# Side-chain substitutions in a nanobody against a nucleoid-associated protein

The target is the nucleoid-associated protein F4X22_06985 from Gemmatimonadota. The site is a helical surface mixing acidic and hydrophobic side chains, together with a neighbouring strand and glycine-rich loop. The binder is a 123-residue nanobody, numbered sequentially rather than by an antibody convention.

Target sequence: MQSRMSEMQEKLERETMTAASGGGMVEVTVDGQGNIKGVSIDPSAVDPEEVEMLEDLIVAAASAAQQRAKDRMESEMRQAAGGLPLPGLGNFLGRP

Starting nanobody: AVQLQASGGGFVQPGGSLRLSCAASGFTSSITMVGWFRQAPGKEREFVSAIFLLLDRPYYADSVKGRFTISRDNSKNTVYLQMNSLRAEDTATYYCAALEFSLSLKPEEYDYWGQGTQVTVSS

On the target, the helical surface spans Glu52 to Gln67, and the strand and loop contribute Ala20 to Gly23. All structures and changes in binding are predicted, not measured. Each design makes one substitution in the template, meaning the best design so far.

## Leu54Val

Leu54, in CDR2, grazes target Val59 and Ser63. Introducing valine compromises the predicted affinity. Val54 only brushes Val59, and binder Glu109 loses its hydrogen bond to the target's Gly23 backbone. The shorter side chain probably reaches the helix less well.

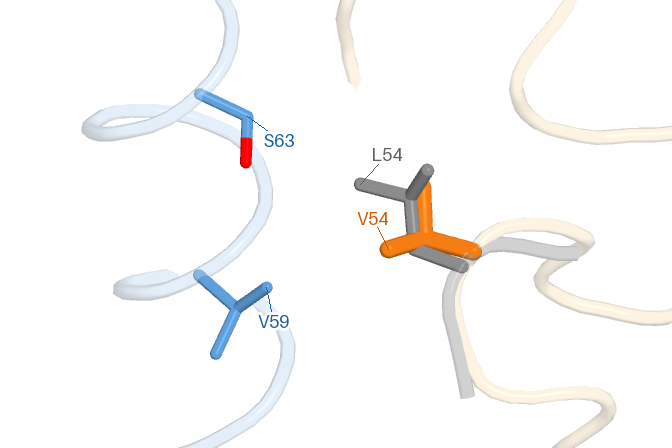
Leu54Val, with the old side chain in gray, the new one in orange and target Val59 and Ser63 in blue. Each close-up shows one of several predicted models, with close polar atoms joined by dashes; only those that persist from model to model count as bonds in the text.

## Leu55Met

Next along CDR2, Leu55 lightly contacts target Asp56 and Val59. Set against the template, the methionine variant shows superior predicted binding, and it is carried forward. Met55 rests properly against Asp56, plausibly because an unbranched, flexible chain can follow the helix surface.

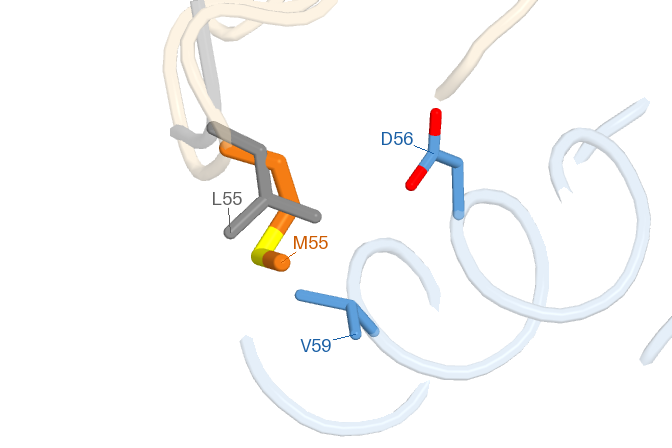
Leu55Met beside target Asp56 and Val59.

## Phe52Asn

The binder's Phe52, in CDR2, lies across target Asp56, Val59 and Ala60. The computed effect of asparagine is strongly unfavorable. The nanobody can no longer be placed reliably, which suggests that a small polar group cannot replace the ring's broad nonpolar face.

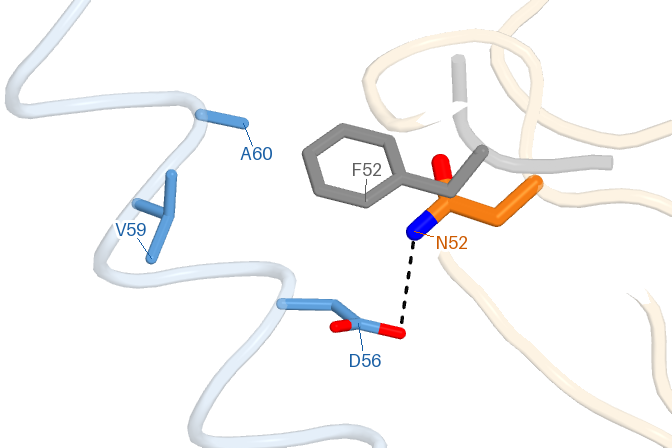
Phe52Asn with target Asp56, Val59 and Ala60.

## Ser102Asp

Ser102, in CDR3, sits against target Ser21 and hydrogen-bonds to the Gly22 backbone. Once it becomes aspartate, the modelled interaction is strengthened, and Asp102 joins the template. It makes the same contacts, while binder Leu103 loses its backbone hydrogen bond to Gly22, so the contacts do not explain the gain.

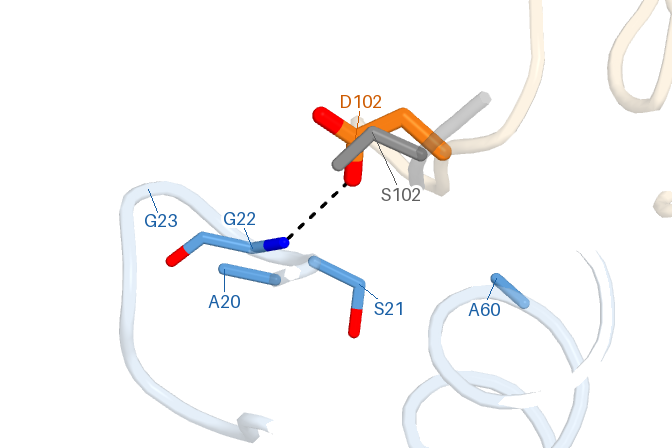
Ser102Asp with target Ala20 to Gly23 and Ala60.

## Ser30Arg

Ser30, in CDR1, has no persistent contact with the target. The arginine variant's affinity is estimated to be close to the template's, and serine stays. Arg30 skims target Gln67, and binder Phe101 gains contact with target Ser63, apparently adding little.

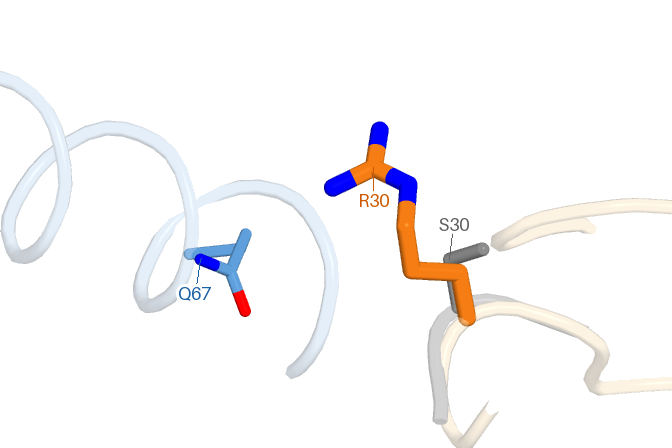
Ser30Arg near target Gln67.

## Phe52Tyr

Tyrosine adds a hydroxyl to the binder ring that covers target Asp56, Val59 and Ala60. The predicted affinity is severely compromised. Yet Tyr52 keeps those contacts and adds a hydrogen bond to the Ala60 backbone, leaving the loss unexplained by contacts alone. Crowding or the cost of burying a hydroxyl may be responsible.

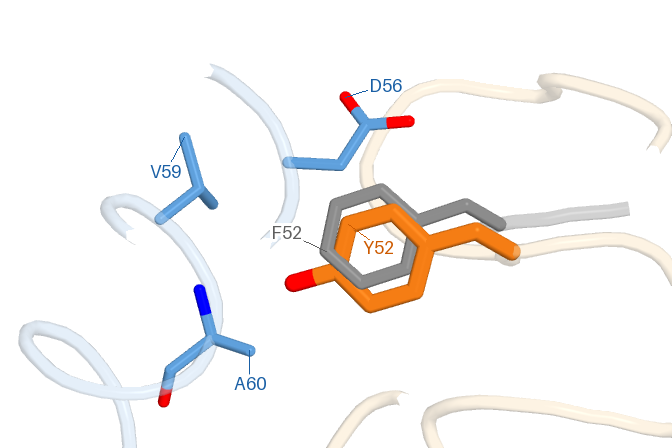
Phe52Tyr against target Asp56, Val59 and Ala60.

## Tyr59Thr

Tyr59, in CDR2, leans on target Met53 and hydrogen-bonds to Asp56. Compared with the template, the threonine variant is far inferior in predicted binding. Thr59 holds no lasting contact, presumably being too short, and new packing between binder Phe101 and target Ser63 does not compensate.

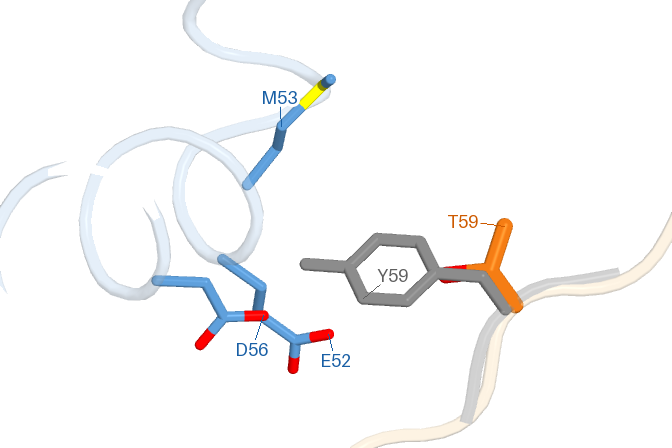
Tyr59Thr with target Glu52, Met53 and Asp56.

## Leu105Tyr

In the current template, Leu105 of CDR3 only just reaches target Met53. The computed effect of tyrosine is neutral, and leucine stays. Tyr105 meets Met53 more fully and binder Phe101 picks up target Ser63, while binder Leu103 trades target Leu57 for Met53. The packing seems to be redistributed without net benefit.

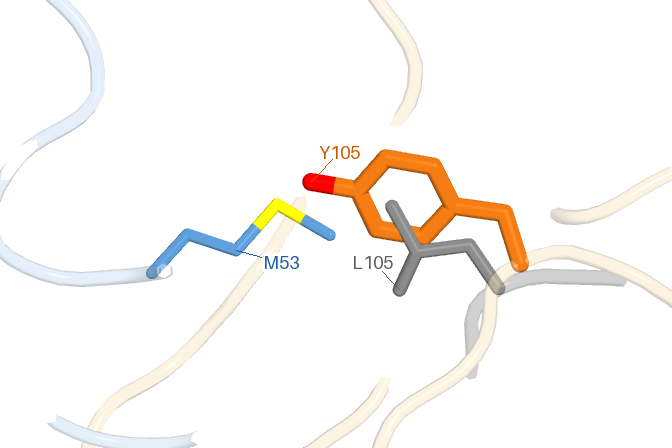
Leu105Tyr beside target Met53.

## Arg57Phe

Arg57, in CDR2, lies along target Glu52 and Asp56 and forms salt bridges with both and with Glu55. Once phenylalanine replaces it, the modelled interaction is undermined. The ring retains only packing against Glu52, and the likely cost is the lost charge pairing with this acidic patch.

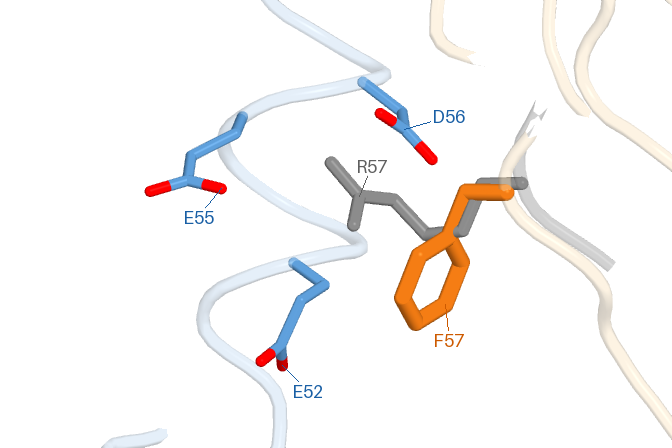
Arg57Phe with target Glu52, Glu55 and Asp56.

## Arg57Ile

Isoleucine puts a branched aliphatic group in place of the same arginine, the partner of target Glu52, Glu55 and Asp56. Affinity is estimated to be far lower than the template's. No dependable binding arrangement emerges, perhaps because isoleucine lacks both the charge and the reach.

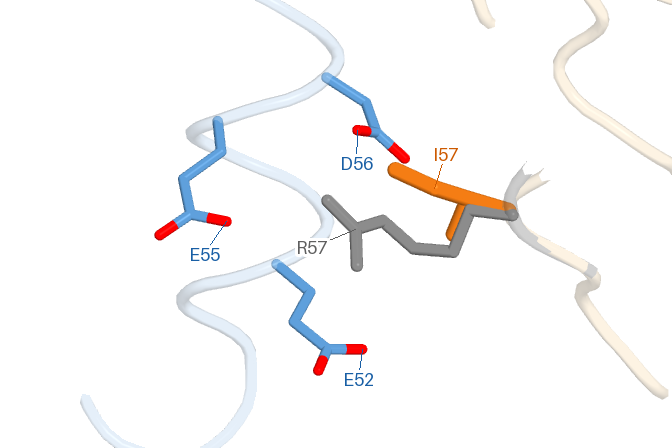
Arg57Ile laid onto the template's pose, with target Glu52, Glu55 and Asp56.

## Phe52Arg

Here arginine replaces the binder ring resting on target Asp56, Val59 and Ala60. Its introduction greatly compromises the predicted affinity. The nanobody's placement becomes uncertain. Despite the acidic residues nearby, a flexible charged chain probably suits the nonpolar Val59 and Ala60 surface poorly.

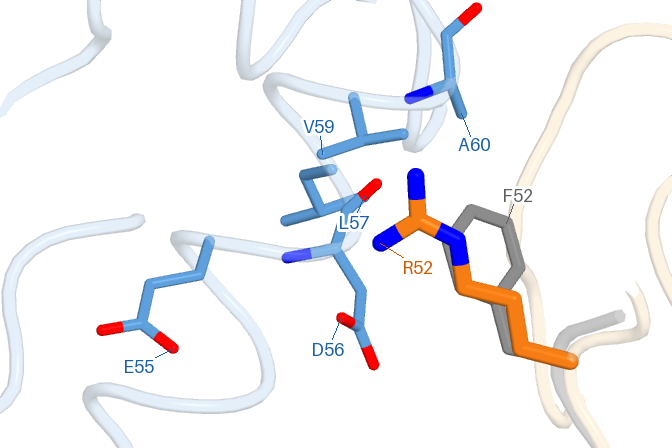
Phe52Arg laid onto the template's pose, with target Glu55, Asp56, Leu57, Val59 and Ala60.

## Phe52Ile

Isoleucine offers target Asp56, Val59 and Ala60 an aliphatic partner instead of the binder's phenyl ring. Set against the template, its predicted binding is far inferior. The complex has no well-defined geometry, suggesting that this position needs phenylalanine's flat shape as well as its hydrophobicity.

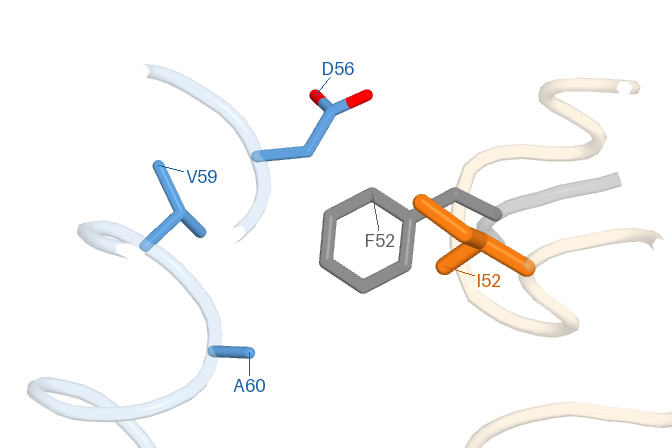
Phe52Ile with target Asp56, Val59 and Ala60.

## Ser29Met

Ser29, in CDR1, makes no stable contact with the target. Methionine is computed to be neutral for binding and is not retained. It finds no steady partner either, so the position probably lies outside the interface in this pose.

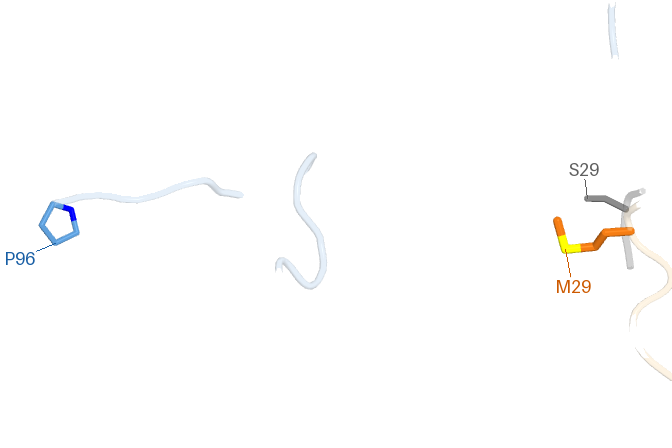
Ser29Met with target Pro96.

## Met55Leu

The binder's Met55 now lies against target Asp56 and Val59. Once it reverts to leucine, the modelled interaction is weakened, so methionine stays. Leu55 makes only glancing contact with both residues, supporting the idea that methionine fits better, with or without binder Asp102.

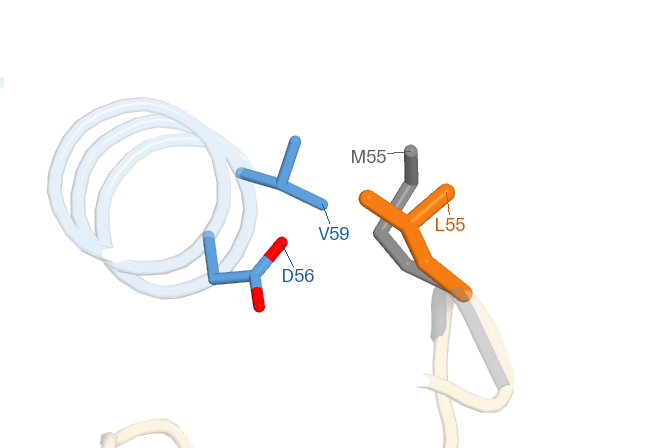
Met55Leu beside target Asp56 and Val59.

## Leu103Phe

Leu103, in CDR3, nestles against target Asp56 and Leu57. The phenylalanine variant's affinity is estimated to be higher, and it becomes the template. Phe103 keeps those contacts, adds target Met53 and restores the backbone-to-backbone hydrogen bond with Gly22. Binder Tyr59 also gains a hydrogen bond to the target's Glu52 backbone. The larger ring may better fill the space between helix and loop.

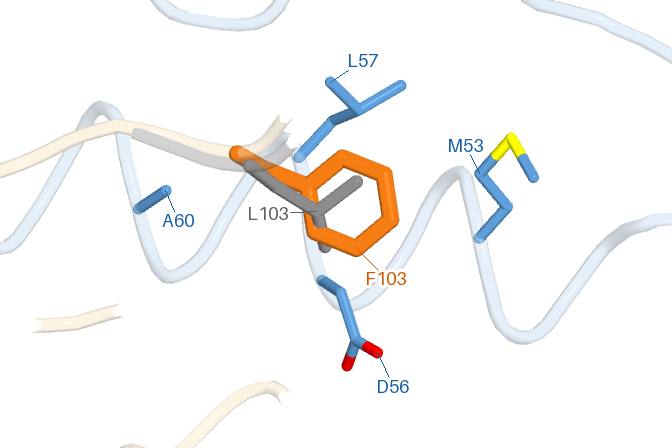
Leu103Phe with target Met53, Asp56, Leu57 and Ala60.

## Ser30Arg with Phe103 present

The binder's Ser30 still lacks a steady partner. Introduced into this template, arginine leaves the predicted affinity essentially conserved and is not kept. It brushes target Gln67 and Asp71 without forming a salt bridge, probably too loosely to matter.

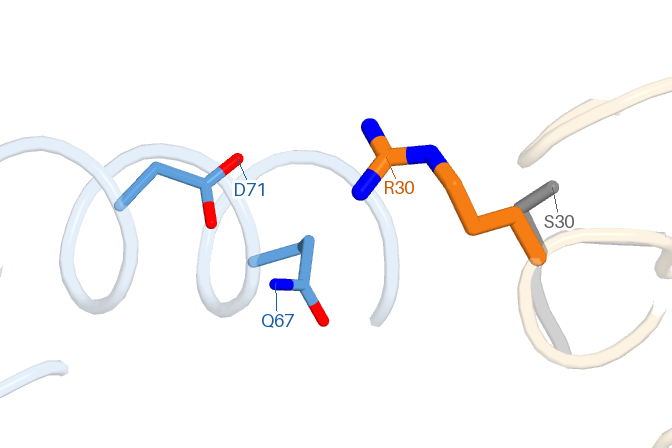
Ser30Arg near target Gln67 and Asp71.

## Tyr59Phe

The binder's Tyr59 now contacts target Met53 and hydrogen-bonds to Asp56 and the Glu52 backbone. Compared with the template, the phenylalanine variant shows inferior predicted binding. Only a faint contact with Asp56 remains. The hydroxyl appears to secure the ring, although the larger loss with threonine suggests that the ring itself also contributes.

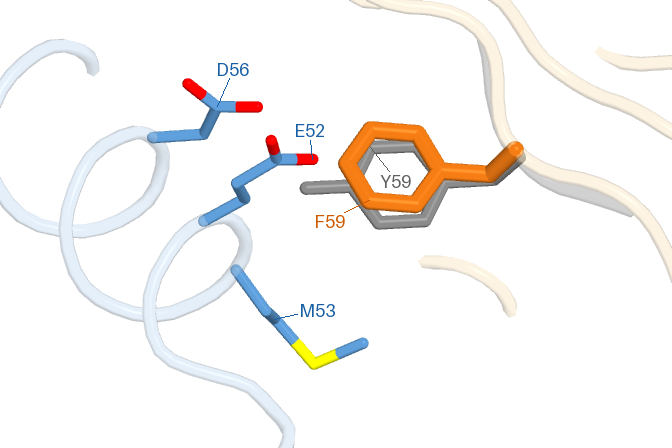
Tyr59Phe with target Glu52, Met53 and Asp56.

## Arg57Trp

The binder's Arg57 pairs with target Glu52, Glu55 and Asp56, and now also hydrogen-bonds to the Glu52 backbone. The computed effect of tryptophan is strongly unfavorable. The pose shifts, with Trp57 settling on Asp56 and Val59, both of which binder Phe52 loses. Binder Leu54 moves from target Val59 to Ser63 and Ala64, and binder Ser29 hydrogen-bonds to target Asp71. The bulky indole seems to displace Phe52 as well as forfeit the salt bridges.

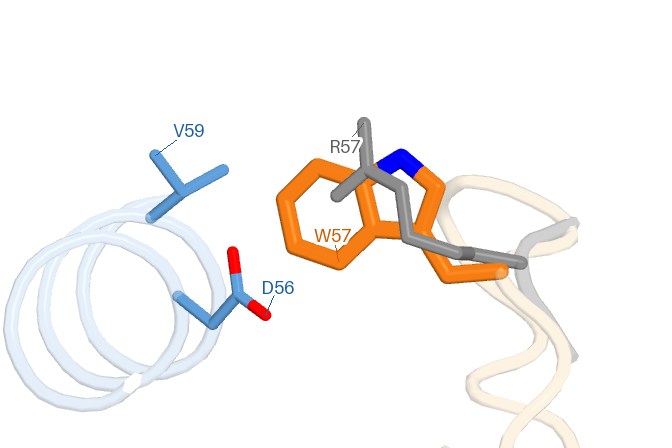
Arg57Trp with target Asp56 and Val59, the old binder laid onto the new pose.

## Phe101Leu

Phe101, in CDR3, rests on target Ala64 and Gln67. The leucine variant's affinity is estimated to be close to the template's, and phenylalanine stays. Leu101 makes the same contacts, so aromaticity seems dispensable here.

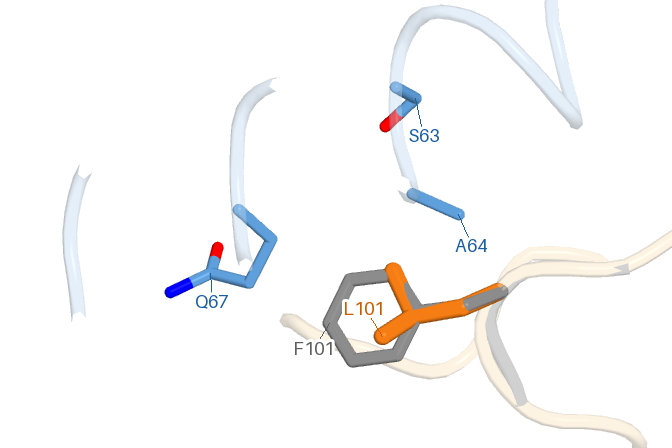
Phe101Leu with target Ser63, Ala64 and Gln67.

## Leu55Met, Ser102Asp and Leu103Phe together

The best design carries these three substitutions. It is predicted to bind far better than the starting nanobody, and its interface is modelled with confidence.

Final sequence: AVQLQASGGGFVQPGGSLRLSCAASGFTSSITMVGWFRQAPGKEREFVSAIFLLMDRPYYADSVKGRFTISRDNSKNTVYLQMNSLRAEDTATYYCAALEFDFSLKPEEYDYWGQGTQVTVSS

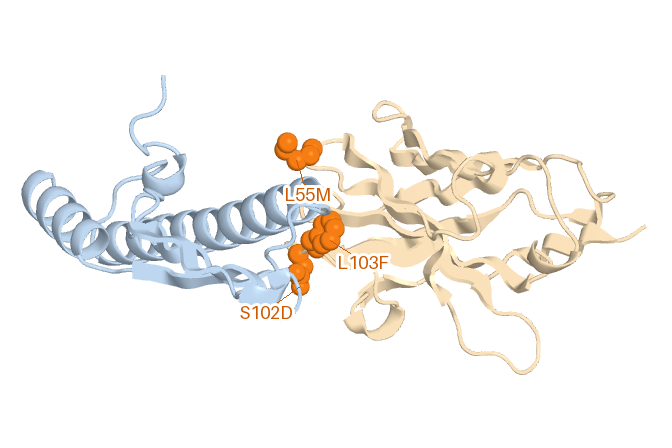
The final complex, with the target in pale blue, the binder in pale orange and the side chains that differ from the start as orange spheres.

## What the predictions favor for this target

CDR2 and CDR3 carry the modelled interface. In CDR2, the predictions favor an unsubstituted phenyl ring at position 52 over target Asp56, Val59 and Ala60, and arginine at 57 against the target's acidic Glu52, Glu55 and Asp56. Binder position 59 does best with tyrosine's ring and hydroxyl together. Reach also seems useful, with leucine preferred to valine at 54 and methionine to leucine at 55.

In CDR3, they favor aspartate at 102 beside the target's glycine-rich loop, for reasons that remain unclear, and phenylalanine at 103 against target Met53, Asp56 and Leu57. The substitutions tried at binder positions 29, 30, 101 and 105 make little predicted difference.

The changes to avoid in the binder are replacing Phe52, even with tyrosine, exchanging Arg57 for a hydrophobic residue, and trimming Tyr59 or Leu54.